Student: The target is a polyketide cyclase from an unclassified Rhizobacter: MLQDVRIVTTSIAVPWQVVYEFARQPSLLPQWASGLAAGIVEEDGRWFGDSPMGRVQIEMAPDNPYGVLDHDVTLPDGTVFSNPMRAVANGDGCELSFTVFRADGVDSAQFEKDCAHVAGDLQALKRLMESRAHR

The starting nanobody, numbered sequentially, is: QVQLQESGGGLVQAGGSLRLSCAASGRTSSIVAMGWFRQAPGKEREFVAAIARRNGYTNYADSVKGRFTISRDNAKNTVYLQMNSLKPEDTAVYYCAAERPGPLGHWIFYWGQGTQVTVSS

Tutor: Nothing here is measured; every structure and every effect on binding comes from computation.

Student: Is A50S with P103L bad news for binding?

Tutor: Yes, very bad news, as predicted. In the template, our best design so far, A50 in CDR2 touches the target's M53, and P103 in CDR3 meets its F98, D114 and V118. The variant has no reliable modelled placement, and either mutation could be responsible.

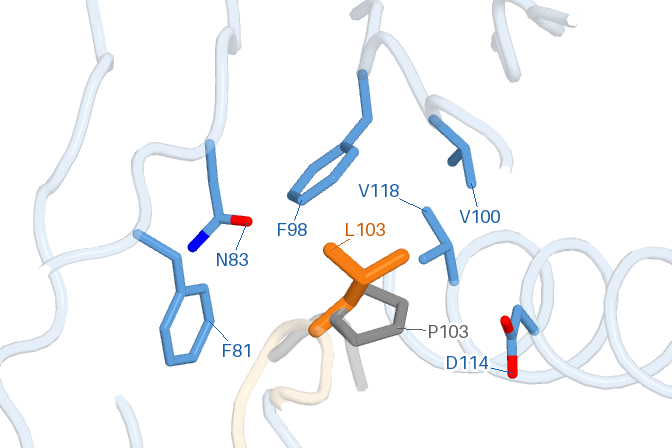
P103L near target F98, D114 and V118, with the old side chain gray, the new orange and target residues blue. Dashes in these pictures mark polar contacts in a single prediction; the discussion ignores those that don't recur across predictions.

Student: How would you describe the impact of P101F?

Tutor: Negligible, by prediction. This CDR3 proline rests on the target's F81. Phenylalanine also reaches V73, but the binder's Y110 stops packing against target Q110. The template stays.

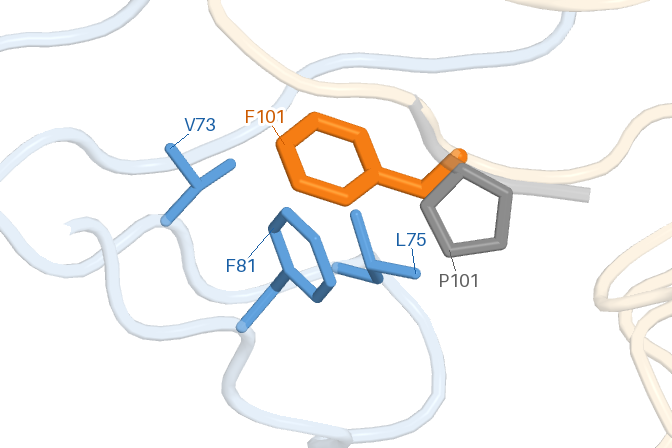
P101F with target V73, L75 and F81.

Student: Does the R100N variant bind more tightly than the template?

Tutor: No, far less tightly, the prediction says. R100 in CDR3 lies against the target's V106, hydrogen-bonds to Q110 and forms a salt bridge with D114. Asparagine, short and neutral, probably cannot replace that, and no credible complex emerges.

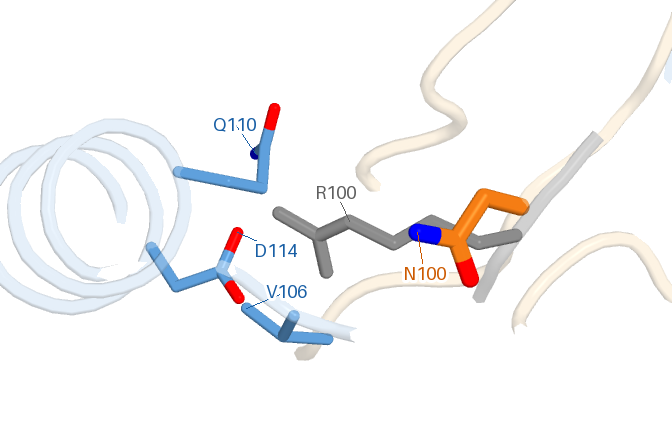
R100N with target V106, Q110 and D114.

Student: Is the variant with R100H and F109G a poorer binder?

Tutor: Yes, a much poorer predicted binder, again without a dependable placement. Histidine lacks arginine's reach and steady charge, while glycine removes a CDR3 ring covering the target's P52 and M53. Either loss could matter.

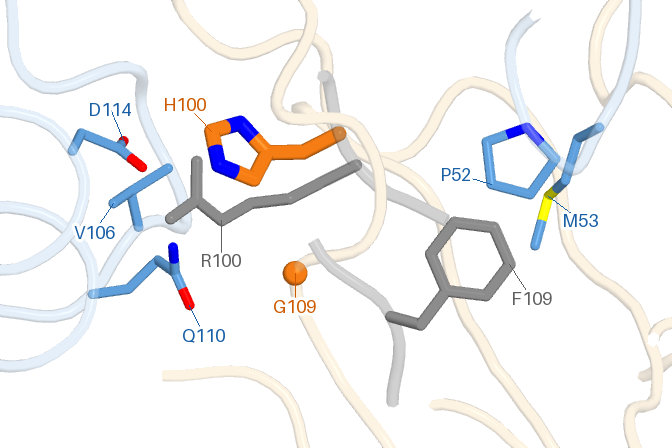
R100H and F109G with target P52, M53, Q110 and D114.

Student: Is Y57I bad news?

Tutor: No, neither good nor bad in the model. Y57 in CDR2 leans on the target's P76, which isoleucine only grazes, so that contact seems dispensable. We keep tyrosine.

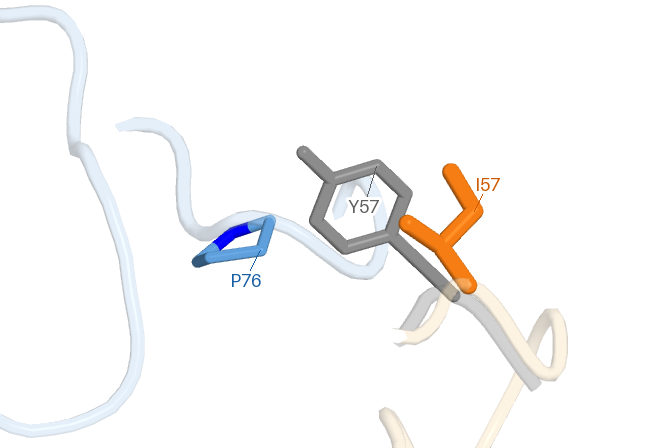
Y57I with target P76.

Student: What is the impact of P103F with F109H?

Tutor: Negligible, computationally. F103 keeps proline's target partners and adds V100, while H109 holds P52 but releases M53. Gains and losses may cancel, and neither mutation is kept.

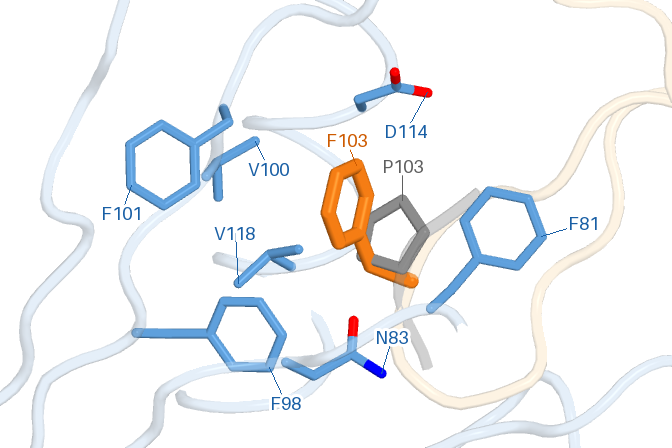
P103F with target F98, V100, D114 and V118.

Student: Does I108P tighten binding?

Tutor: No, it is predicted to bind about as tightly. This CDR3 isoleucine only brushes the target's Q110, D114 and H117, and proline brushes the first two, so little seems at stake. The template stands.

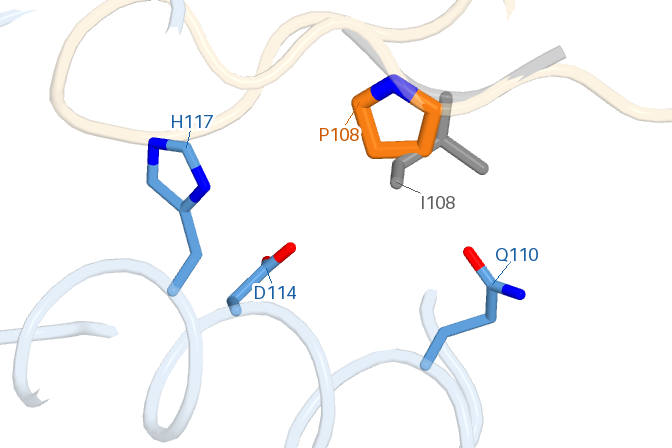
I108P with target Q110, D114 and H117.

Student: Is the W107I variant a poorer binder?

Tutor: No, an equivalent one in the predictions. W107 in CDR3 sits against the target's S51 and V56, whereas isoleucine finds no lasting partner. The binder's F47 picks up target P52, perhaps compensating. Tryptophan stays.

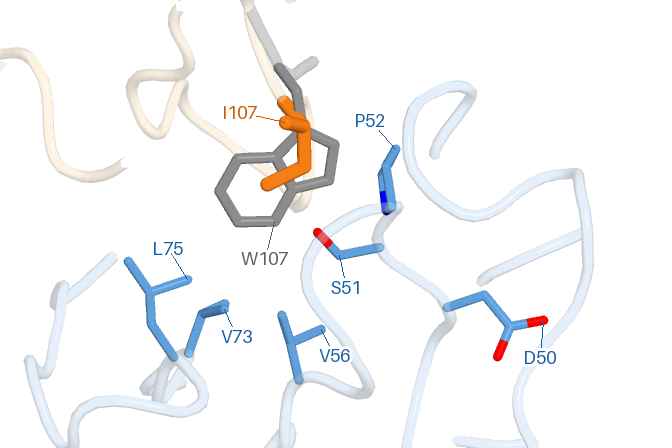
W107I with target S51, P52 and V56.

Student: Is M34T bad news?

Tutor: Neither good nor bad, as modelled. Both side chains at this CDR1 position hardly reach the target's M53, which fits the unchanged outcome. It is not adopted.

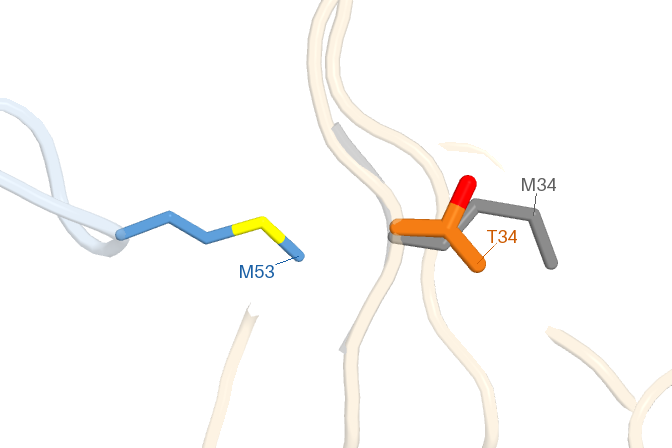
M34T with target M53.

Student: How would you describe the impact of G105E?

Tutor: Positive, the predictions say. This CDR3 glycine just skims the target's G35 and L36. Glutamate packs against both, reaches V73 and H71, and hydrogen-bonds to H71. It probably fills unused space while giving its polar tip a partner. This becomes the template.

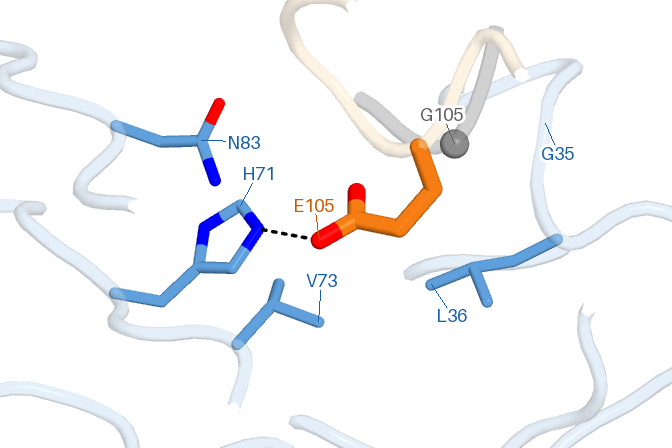
G105E with target G35, L36, H71 and V73.

Student: Does the variant with L104R and F109D bind more tightly?

Tutor: No, far less tightly, by prediction. L104 in CDR3 nestles against the target's W32, F98, V118 and D121. Arginine gains a salt bridge to D121 and a hydrogen bond to H71, but loses V118. Aspartate at 109 gives up M53 and scarcely meets P52. Putting charges on largely hydrophobic surfaces may be the cost, though the two effects cannot be separated.

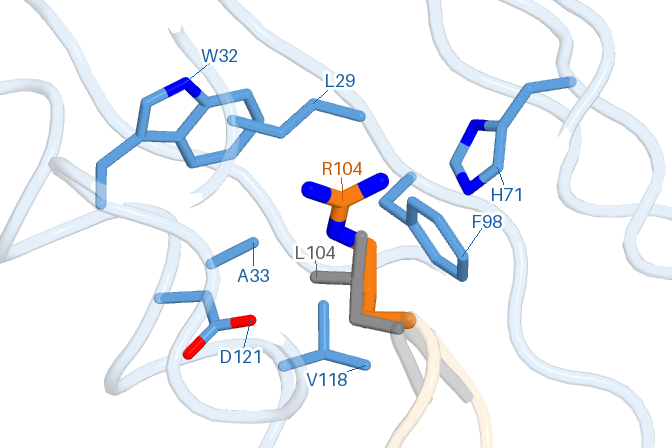
L104R with target W32, H71, F98, V118 and D121.

Student: On the present template, does P101F make a poorer binder?

Tutor: No, a better predicted binder, and it is carried forward. Proline touches only the target's F81, while phenylalanine spans V73, L75 and F81. The binder's H106 and W107 also gain hydrogen bonds. Since this mutation is neutral without E105, its benefit seems to depend on that glutamate, which also touches target V73.

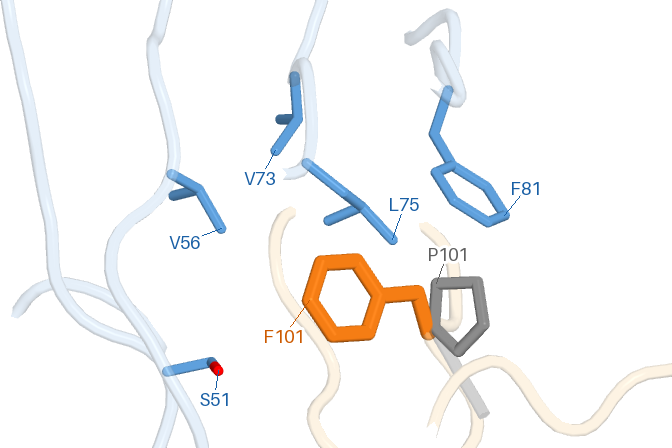
P101F with target V73, L75 and F81.

Student: Is F101L with E105L bad news?

Tutor: Yes, a large predicted setback. L101 keeps the target's V73 and F81 but drops L75. L105 meets L36, I58 and V73 but cannot hydrogen-bond to H71. The binder's L104 also loses backbone bonds to target N83 and H117, so the loop may sit less well.

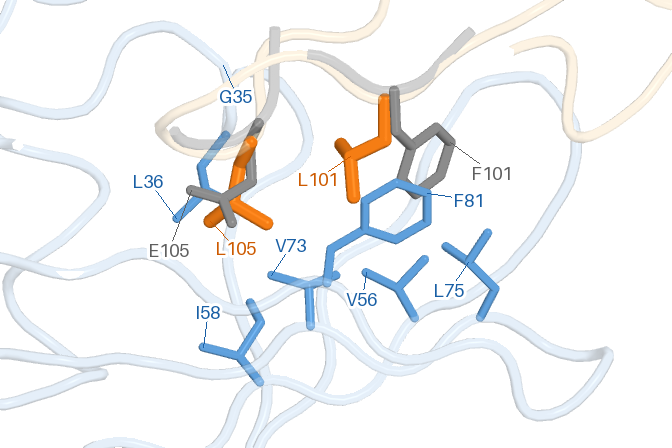
F101L and E105L with target L36, I58, V73, L75 and F81.

Student: What is the impact of P103L alone?

Tutor: Strongly negative, as computed. Leucine keeps the target's F98 and V118 and adds V100, but loses D114, and the binder's R100 loses its hydrogen bond to Q110. Bulk alone is an unlikely reason, since phenylalanine is tolerated alongside F109H on the starting design. Proline and phenylalanine both touch D114, which may matter.

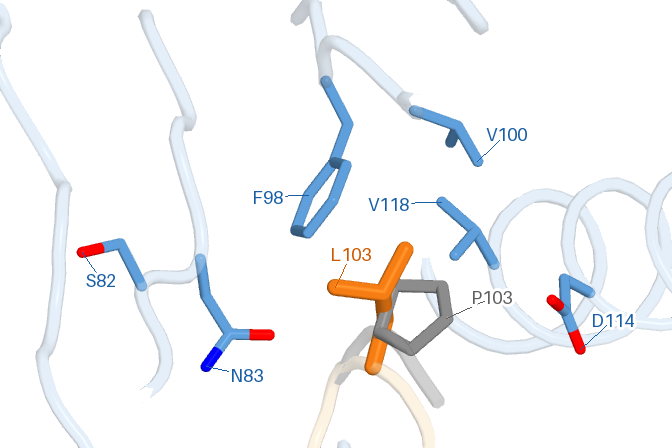
P103L with target F98, V100, D114 and V118.

Student: Does the variant with E99M and F101L bind more tightly?

Tutor: Yes, more tightly in the model, so both are kept. E99 in CDR3 hydrogen-bonds to the target's S51 and touches M53; methionine instead lies against P52, perhaps suiting this greasy loop better than a charge does. L101 again holds V73 and F81 without L75. Neither mutation can take sole credit, but leucine's acceptability here points to E105L as the likelier cause of that earlier setback.

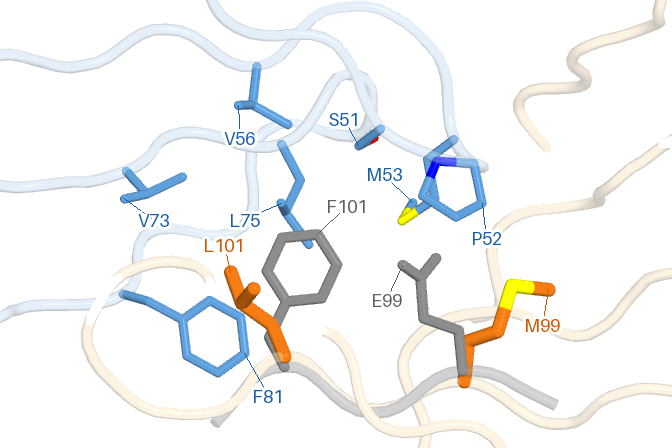
E99M and F101L with target S51, P52, M53, V73 and F81.

Student: Which design is best overall?

Tutor: This last one, carrying E99M, P101L and G105E. Its modelled interface is confident, and its predicted binding is far better than the start's: QVQLQESGGGLVQAGGSLRLSCAASGRTSSIVAMGWFRQAPGKEREFVAAIARRNGYTNYADSVKGRFTISRDNAKNTVYLQMNSLKPEDTAVYYCAAMRLGPLEHWIFYWGQGTQVTVSS

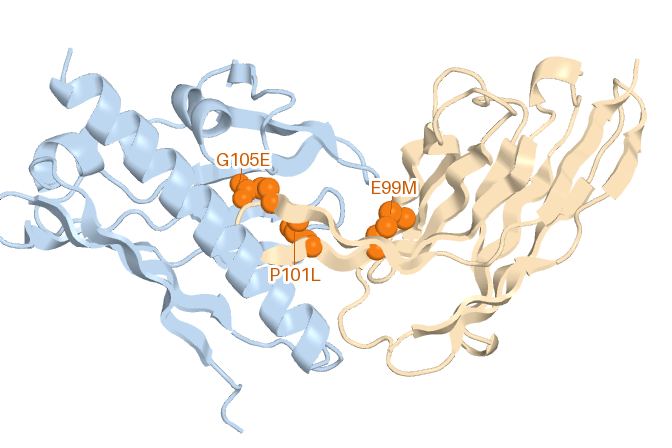
The final complex, with the target pale blue, the binder pale orange and side chains that differ from the start as orange spheres.

Student: So what does this target want from a binder?

Tutor: The predictions favor an interface carried by CDR3. They favor arginine at 100 to pair with the target's D114, and glutamate at 105 to fill the space by L36 and V73 while bonding to H71. Alongside that glutamate, position 101 suits leucine or phenylalanine against target V73 and F81. The best design also keeps P103 and L104 against target F98 and V118, with hydrophobic M99 and F109 on target P52, although these choices are less cleanly tested.

Binder positions 34, 57, 107 and 108 tolerate the substitutions tried. The predictions argue against shortening R100 or placing leucine at 103. Less certainly, because these mutations come in pairs, they disfavor leucine at 105, arginine at 104, and glycine or aspartate at 109.